The target is a nucleotide-binding universal stress UspA family protein from Solirubrobacter pauli.

Target sequence: MLGPHPARDHRALPFCAQTIIAPVTLAVDSLGAAATAAAFAGALGAELVLAGITPLVPFDIEHLLEDRLPRPLADQHILDRMVAERLEEVTSALAAGVRARTLLLRGSVGATLVKAAAATGADLIVVPLRDESEFPDRYVLHHSDVPVLVVPTRRTAFAG

Starting binder sequence: MKLTKKKQKRYDKAFYKSAVKRYLLLQDYQDVADSGDPKALEKLKKISKKIKENDEEFEKEVQKIINSND

A model of the two together, with the target as the first chain:
Amino acid sequence: MLGPHPARDHRALPFCAQTIIAPVTLAVDSLGAAATAAAFAGALGAELVLAGITPLVPFDIEHLLEDRLPRPLADQHILDRMVAERLEEVTSALAAGVRARTLLLRGSVGATLVKAAAATGADLIVVPLRDESEFPDRYVLHHSDVPVLVVPTRRTAFAG
Amino acid sequence: MKLTKKKQKRYDKAFYKSAVKRYLLLQDYQDVADSGDPKALEKLKKISKKIKENDEEFEKEVQKIINSND
Repeated sequence: MLGPHPARDHRALPFCAQTIIAPVTLAVDSLGAAATAAAFAGALGAELVLAGITPLVPFDIEHLLEDRLPRPLADQHILDRMVAERLEEVTSALAAGVRARTLLLRGSVGATLVKAAAATGADLIVVPLRDESEFPDRYVLHHSDVPVLVVPTRRTAFAG
Repeated sequence: MKLTKKKQKRYDKAFYKSAVKRYLLLQDYQDVADSGDPKALEKLKKISKKIKENDEEFEKEVQKIINSND
């Protein structure tokens, strides 16, 4: 009489993240990614890092357009303030119990996010699908040392 | 010149909308500049033109606000 076989261990390796990072930008689709990152952080007991990222105003654009721009639109600090306000809104909307901190950074979104992930020890990066594109942020996908979760943009089905 | 309270609210809304578009265009500009694309210069010129168009649209909207009878 043969005894039963040990059951094969078919459990997938559990996904384990202690620090989850997501960008916060003025793009509409960043809110869905931040909300998803917060849900995962809450479920996993991970810290949430919200990285507000402001693009640098290029020197050549600033010089070419300075006499045609209202000063507030050309001011890097105005863009920083707008992103900081978005960070405040997102942080204020987080569910109770989500441990979160914020960063305010300047640069291209993909490269800045990958650097911030390394600096904070993030083990998951959560990014939106940008501008209704079917492709996620290409830089993050090619340069991340950790898993990347891509959040599709939610759309209103109705046009006004 | 100072705007009425009602015109100031319309100006603030138009300004925010234009600033968000400009933010997104600057993000696109930086992504192309960092891409290593051999056609990056042509793409950057197109994005710069869109930034100029956005700024011109904002200026037109401001003139409509100033000239309105609200």

All structures and effects described here are model predictions, and none has been tested in the lab.

## Candidate 1: S48I

S48, in the binder's second helix, only grazes target I61. With isoleucine there, predicted affinity is essentially unchanged, and the starting design remains the parent sequence. I48 makes no steady contact, so its added hydrophobic bulk apparently finds nothing to cover.

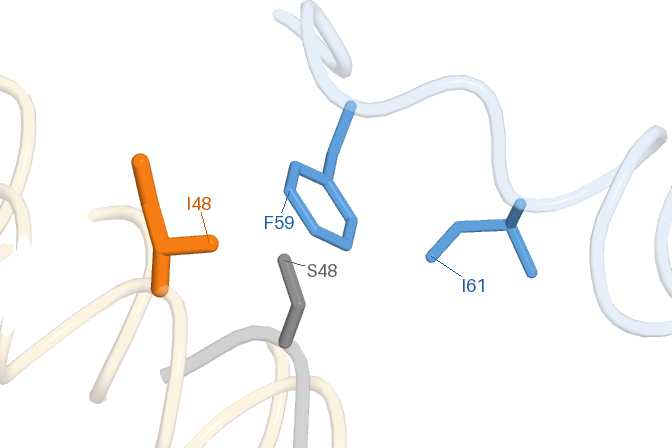
S48I near target F59 and I61, with the old side chain gray, the new one orange and target residues blue. The close-ups each come from a single predicted structure, whose polar contacts are dashed; the text counts only contacts that most of the models share.

## Candidate 2: L26K

Binder L26, in the first helix, rests against target P55 and P58. Predicted affinity falls sharply with lysine, and the change is dropped. The model cannot place this variant reliably on the target. A likely cause is the cost of burying a charge against nonpolar proline rings.

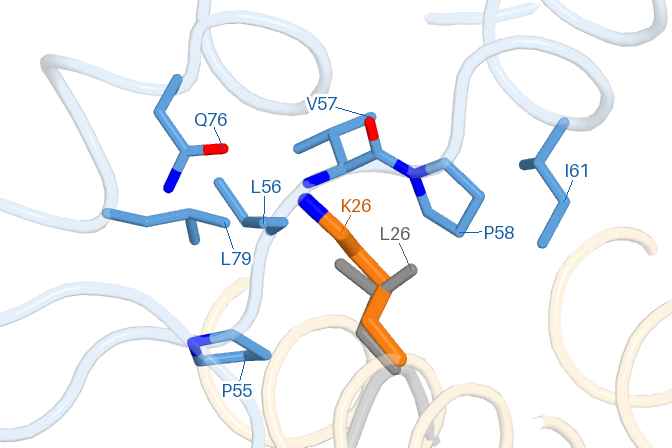
L26K overlaid on the parent's pose, with target P55, L56, V57, P58, I61, Q76 and L79.

## Candidate 3: Q30N

Binder Q30 touches target P55 and S108 and hydrogen-bonds to the backbone of L56. Shortening it to asparagine raises predicted affinity, and this becomes the parent sequence. N30 keeps those interactions and also nestles against L56. The shorter amide may fit more snugly between the two target loops, with less flexibility to lose.

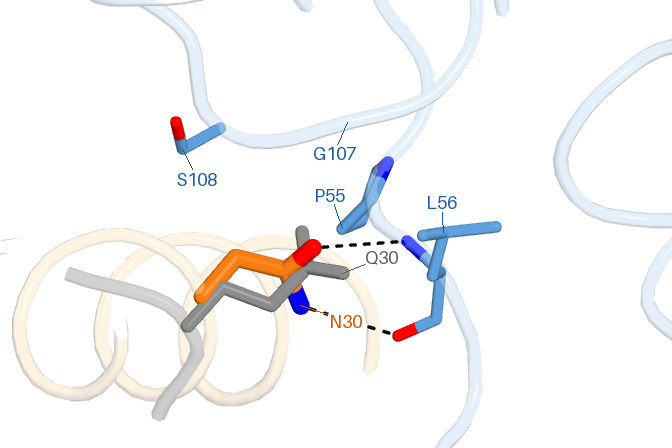
Q30N with target P55, L56, G107 and S108.

## Candidate 4: F15M/N30Q/D55E

In the parent, F15 lies against target P72, L73 and I78, N30 bonds to the L56 backbone, and D55 touches L65. Predicted affinity falls, so none of the changes is kept.

M15 has no steady contact. Q30 adds a hydrogen bond to target S108 and E55 reaches R68, while binder E59 loses target L69. Losing the aromatic ring and undoing the favorable Q30N could both contribute, but their effects cannot be separated here.

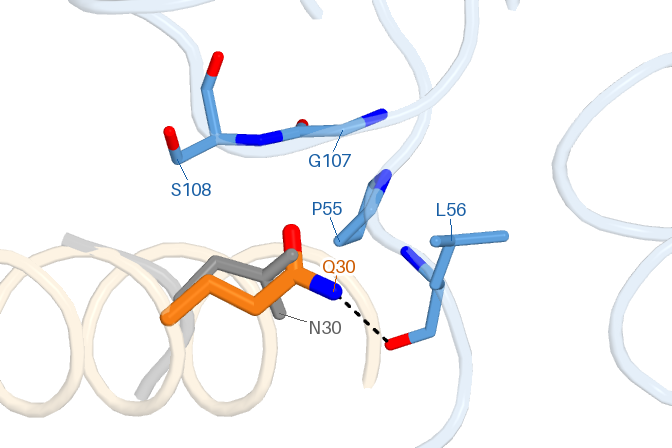
N30Q with target P55, L56, G107 and S108.

## Candidate 5: D55Y

Binder D55, in the second helix, contacts only target L65. With tyrosine, predicted affinity rises, and the change joins the parent sequence. Y55 lies against target L65 and L69 and hydrogen-bonds to D75. Its ring probably suits the leucines better than a carboxylate does, while its hydroxyl can serve the neighboring acid.

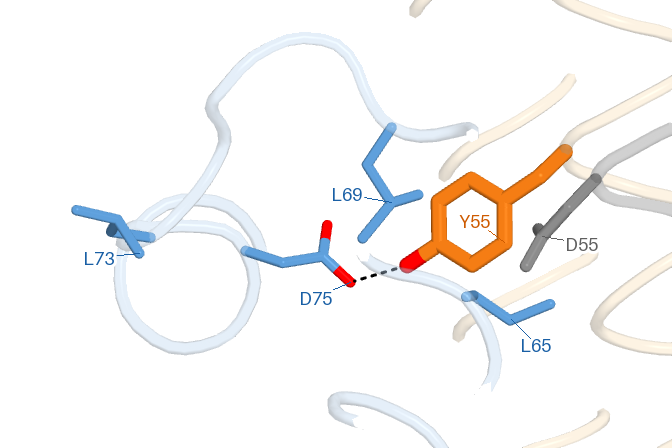
D55Y with target L65, L69, L73 and D75.

## Candidate 6: V20H/L24F/V32T

Binder V20 brushes target L26 and M82, L24 touches A27, and V32 has no steady partner. Together the changes raise predicted affinity, and all three are carried forward.

F24 covers target L26 as well as A27, while H20 stays marginal and T32 stays out of contact. Elsewhere, binder N30 gains target G107, and binder D28 loses its salt bridge to R130. The larger nonpolar surface of F24 is a plausible source of the gain, though it is not tried alone.

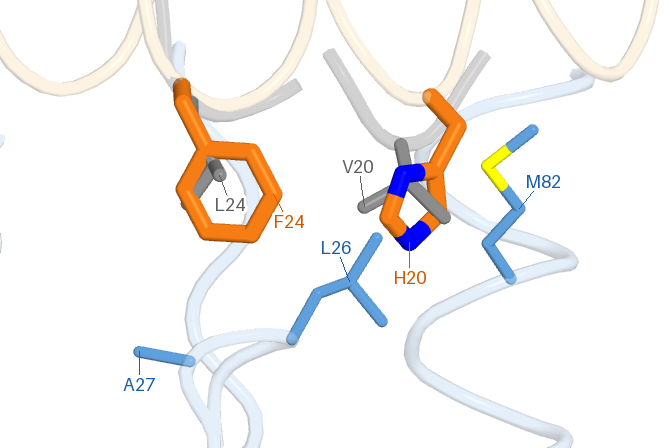
L24F and V20H with target L26, A27 and M82.

## Candidate 7: L3W/Y23L/L26V

Binder L3 has no steady contact, and binder L26 now sits against target P55 and V57. Y23 is surrounded by target T25, L26, P55, L79 and V83 and hydrogen-bonds to the I53 backbone. Predicted affinity falls steeply, and the parent stands.

W3 finds no partner, and V26 keeps the same neighbors. L23 gains target M82 but gives up T25, V83 and the hydrogen bond. Binder Y11 and V62 also lose target P70. Removing the tyrosine probably explains part of the drop, but the other changes may add to it.

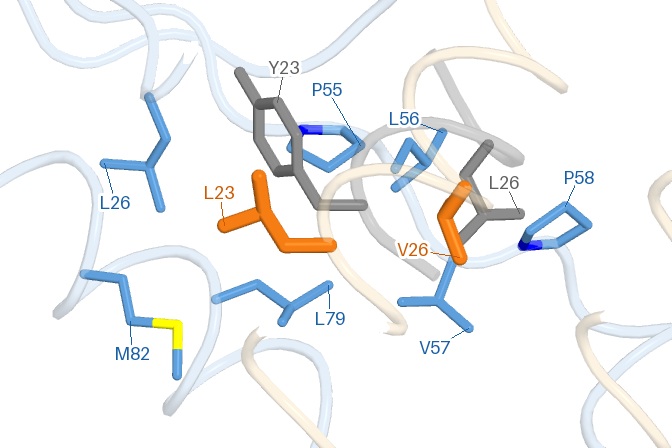
Y23L and L26V with target L26, P55, L56, V57, P58, L79 and M82.

## Candidate 8: Y16L

Binder Y16 leans on M82 in a target helix. Leucine leaves predicted affinity about level and is not adopted. L16 still touches M82, suggesting that this contact needs nonpolar surface but not a ring or hydroxyl.

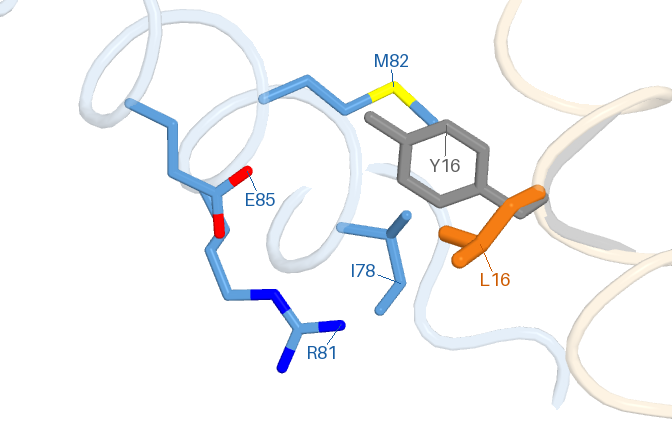
Y16L with target I78, R81, M82 and E85.

## Candidate 9: D34E

Binder D34 touches target S108 and hydrogen-bonds to it. Predicted affinity holds steady with glutamate, so the parent keeps D34. E34 makes the same interactions, and either acid seems able to reach the serine.

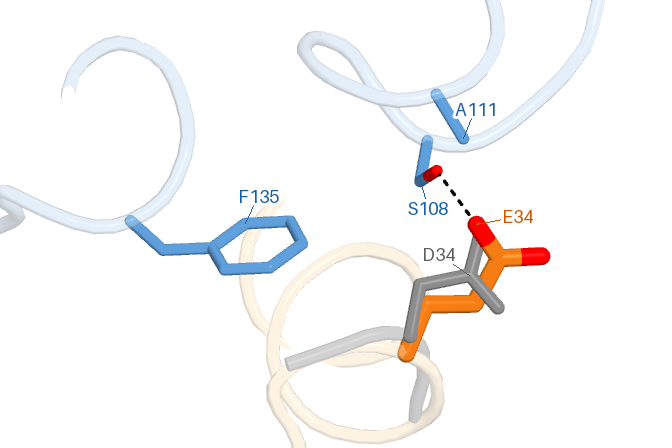
D34E with target S108, A111 and F135.

## Candidate 10: D12E/D34E/Y55E

Binder D12 forms a salt bridge with target R71, and D34 bonds to S108. Y55 lies among target I61, L64, L65 and L73 and bonds to D75. The combination lowers predicted affinity and is discarded.

E12 loses the salt bridge, E34 loses its hydrogen bond, and E55 retains only L65. Since D34E alone is neutral, suspicion falls on the other changes. Y55E in particular returns an acid to a site where tyrosine outperforms aspartate.

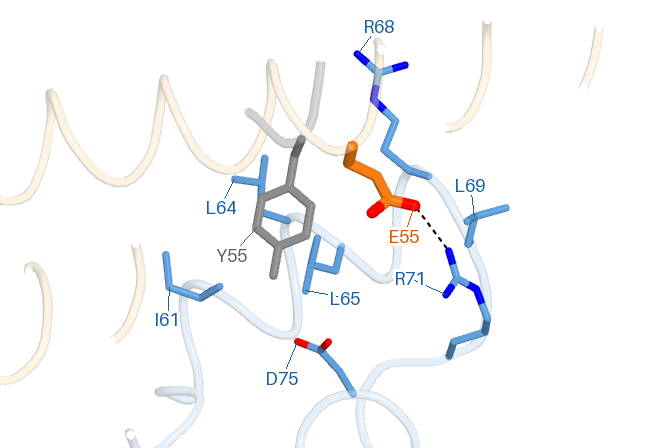
Y55E with target I61, L64, L65, R68, L69, R71 and D75.

## Candidate 11: V62L

Binder V62, late in the second helix, meets target L69 and P70. Leucine makes no clear difference to predicted affinity and is not retained. L62 touches only P70, so the larger side chain appears to add no useful packing.

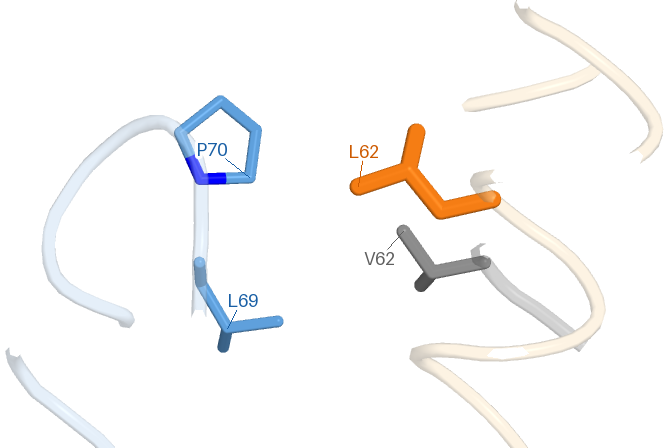
V62L with target L69 and P70.

## Candidate 12: V62I

The same valine, beside target L69 and P70, is replaced by isoleucine. Predicted affinity again stays about the same, and V62 remains. I62 keeps only L69. This position seems to accept any of these branched nonpolar residues.

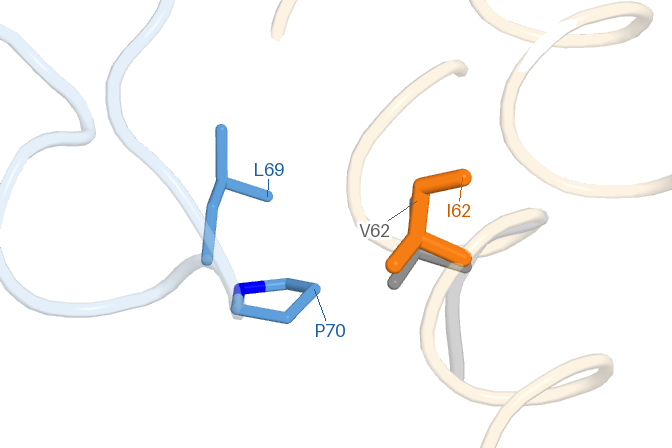
V62I with target L69 and P70.

## Candidate 13: Y11V/F24W/E59S

Binder Y11 contacts target P70 and R71, and F24 covers target L26 and A27. E59 touches target L65 and forms a salt bridge with R68. There is a large fall in predicted affinity, and the parent is kept.

V11 loses steady contact, S59 only skims R68, and W24 keeps the same partners. Binder D31 also loses a hydrogen bond to the target V109 backbone. Shrinking two side chains along the target's R68–R71 loop may be the cause, although a poor fit of tryptophan cannot be excluded.

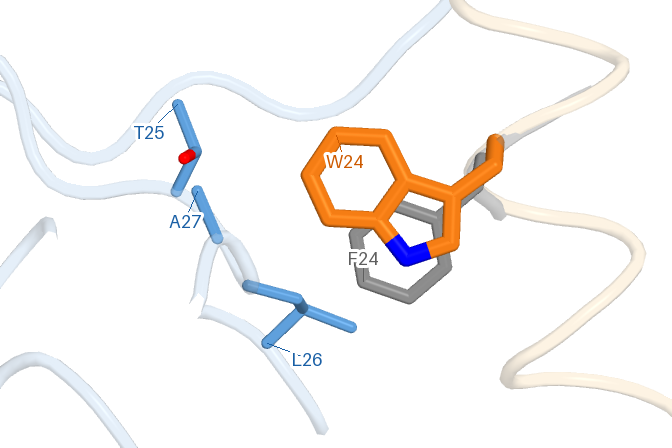
F24W with target T25, L26 and A27.

## Candidate 14: Y23D/Q27S/N30E

Binder Y23 fills its largely nonpolar site and bonds to the target I53 backbone. Q27 touches target P55 and V109, and N30 sits between the loops carrying L56 and S108. Predicted affinity falls heavily, and the changes are rejected.

No dependable bound pose emerges, so new contacts cannot be assigned. Charges at 23 and 30 would probably be costly to bury, and carboxylates cannot donate hydrogen bonds to backbone carbonyls. Serine at 27 would also offer less surface.

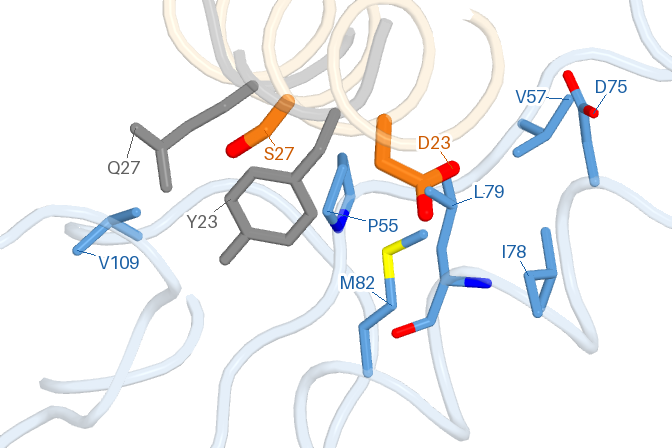
Y23D and Q27S overlaid on the parent's pose, with target P55, V57, D75, I78, L79, M82 and V109.

## Candidate 15: Y23L

This change, alone this time, replaces the tyrosine that reaches target T25, V83 and the I53 backbone. Predicted affinity falls, though less than in candidate 7, and Y23 stays.

L23 touches target L26, P55, L79 and M82, but loses T25, V83 and the hydrogen bond. Hydrophobic character alone seems insufficient, and tyrosine's reach and hydroxyl probably matter. The milder fall suggests that L3W, L26V or both add to the earlier loss.

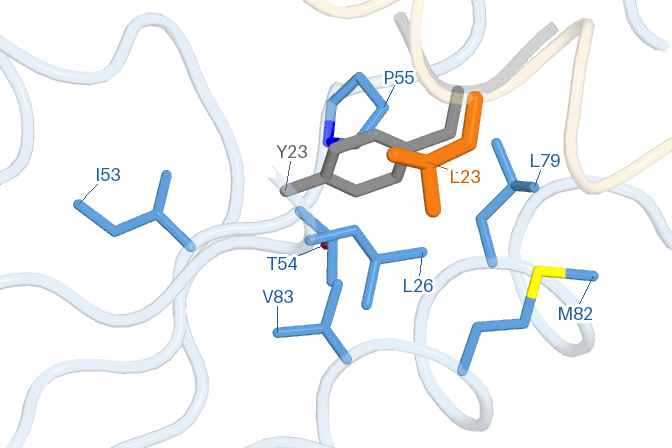
Y23L with target L26, I53, T54, P55, L79, M82 and V83.

## Candidate 16: E59Y

Binder E59 lies against target L65 and R68, pairing with the arginine's charge. With tyrosine, predicted affinity barely moves, and the parent is unchanged. Y59 touches both residues without the salt bridge, so ring contact may compensate for the lost charge pair.

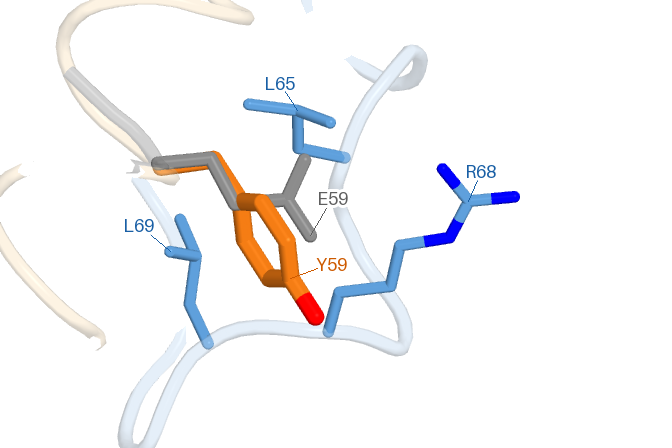
E59Y with target L65, R68 and L69.

## Final design and target preferences

The best design is candidate 6, which carries V20H/L24F/Q30N/V32T/D55Y. Its predicted affinity is far above that of the start, and its interface is modelled with confidence.

Final binder sequence: MKLTKKKQKRYDKAFYKSAHKRYFLLQDYNDTADSGDPKALEKLKKISKKIKENYEEFEKEVQKIINSND

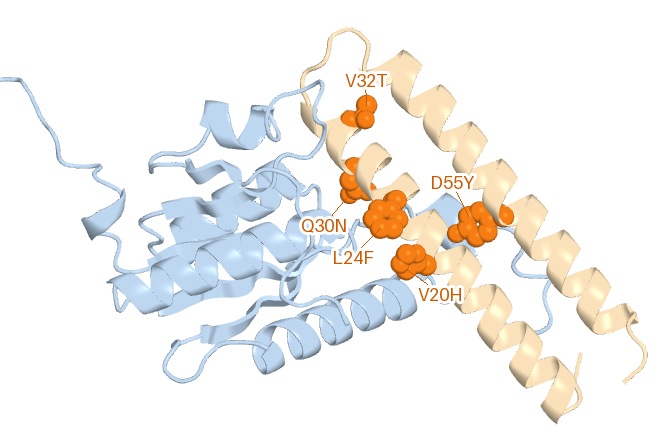
The final complex, with the target pale blue, the binder pale orange and side chains that differ from the start as orange spheres.

On the binder's first helix, the predictions favor tyrosine at 23, filling a nonpolar site and bonding to the target I53 backbone. They also favor a nonpolar residue such as leucine at 26, against target P55 and V57, and asparagine over glutamine at 30, beside the L56 backbone. On the second helix, they favor tyrosine at 55, covering the target's I61–L73 hydrophobic patch and bonding to D75.

Binder F24, F15 and Y11 look worth keeping, though the evidence comes only from combined changes. Positions 16, 34, 48, 59 and 62 tolerate the individual replacements tried, with no predicted gain.

The predictions argue against lysine at 26, leucine at 23 and an acid at 55. Less directly, they also argue against acids at 23 and 30, and against shrinking 11 and 59 together.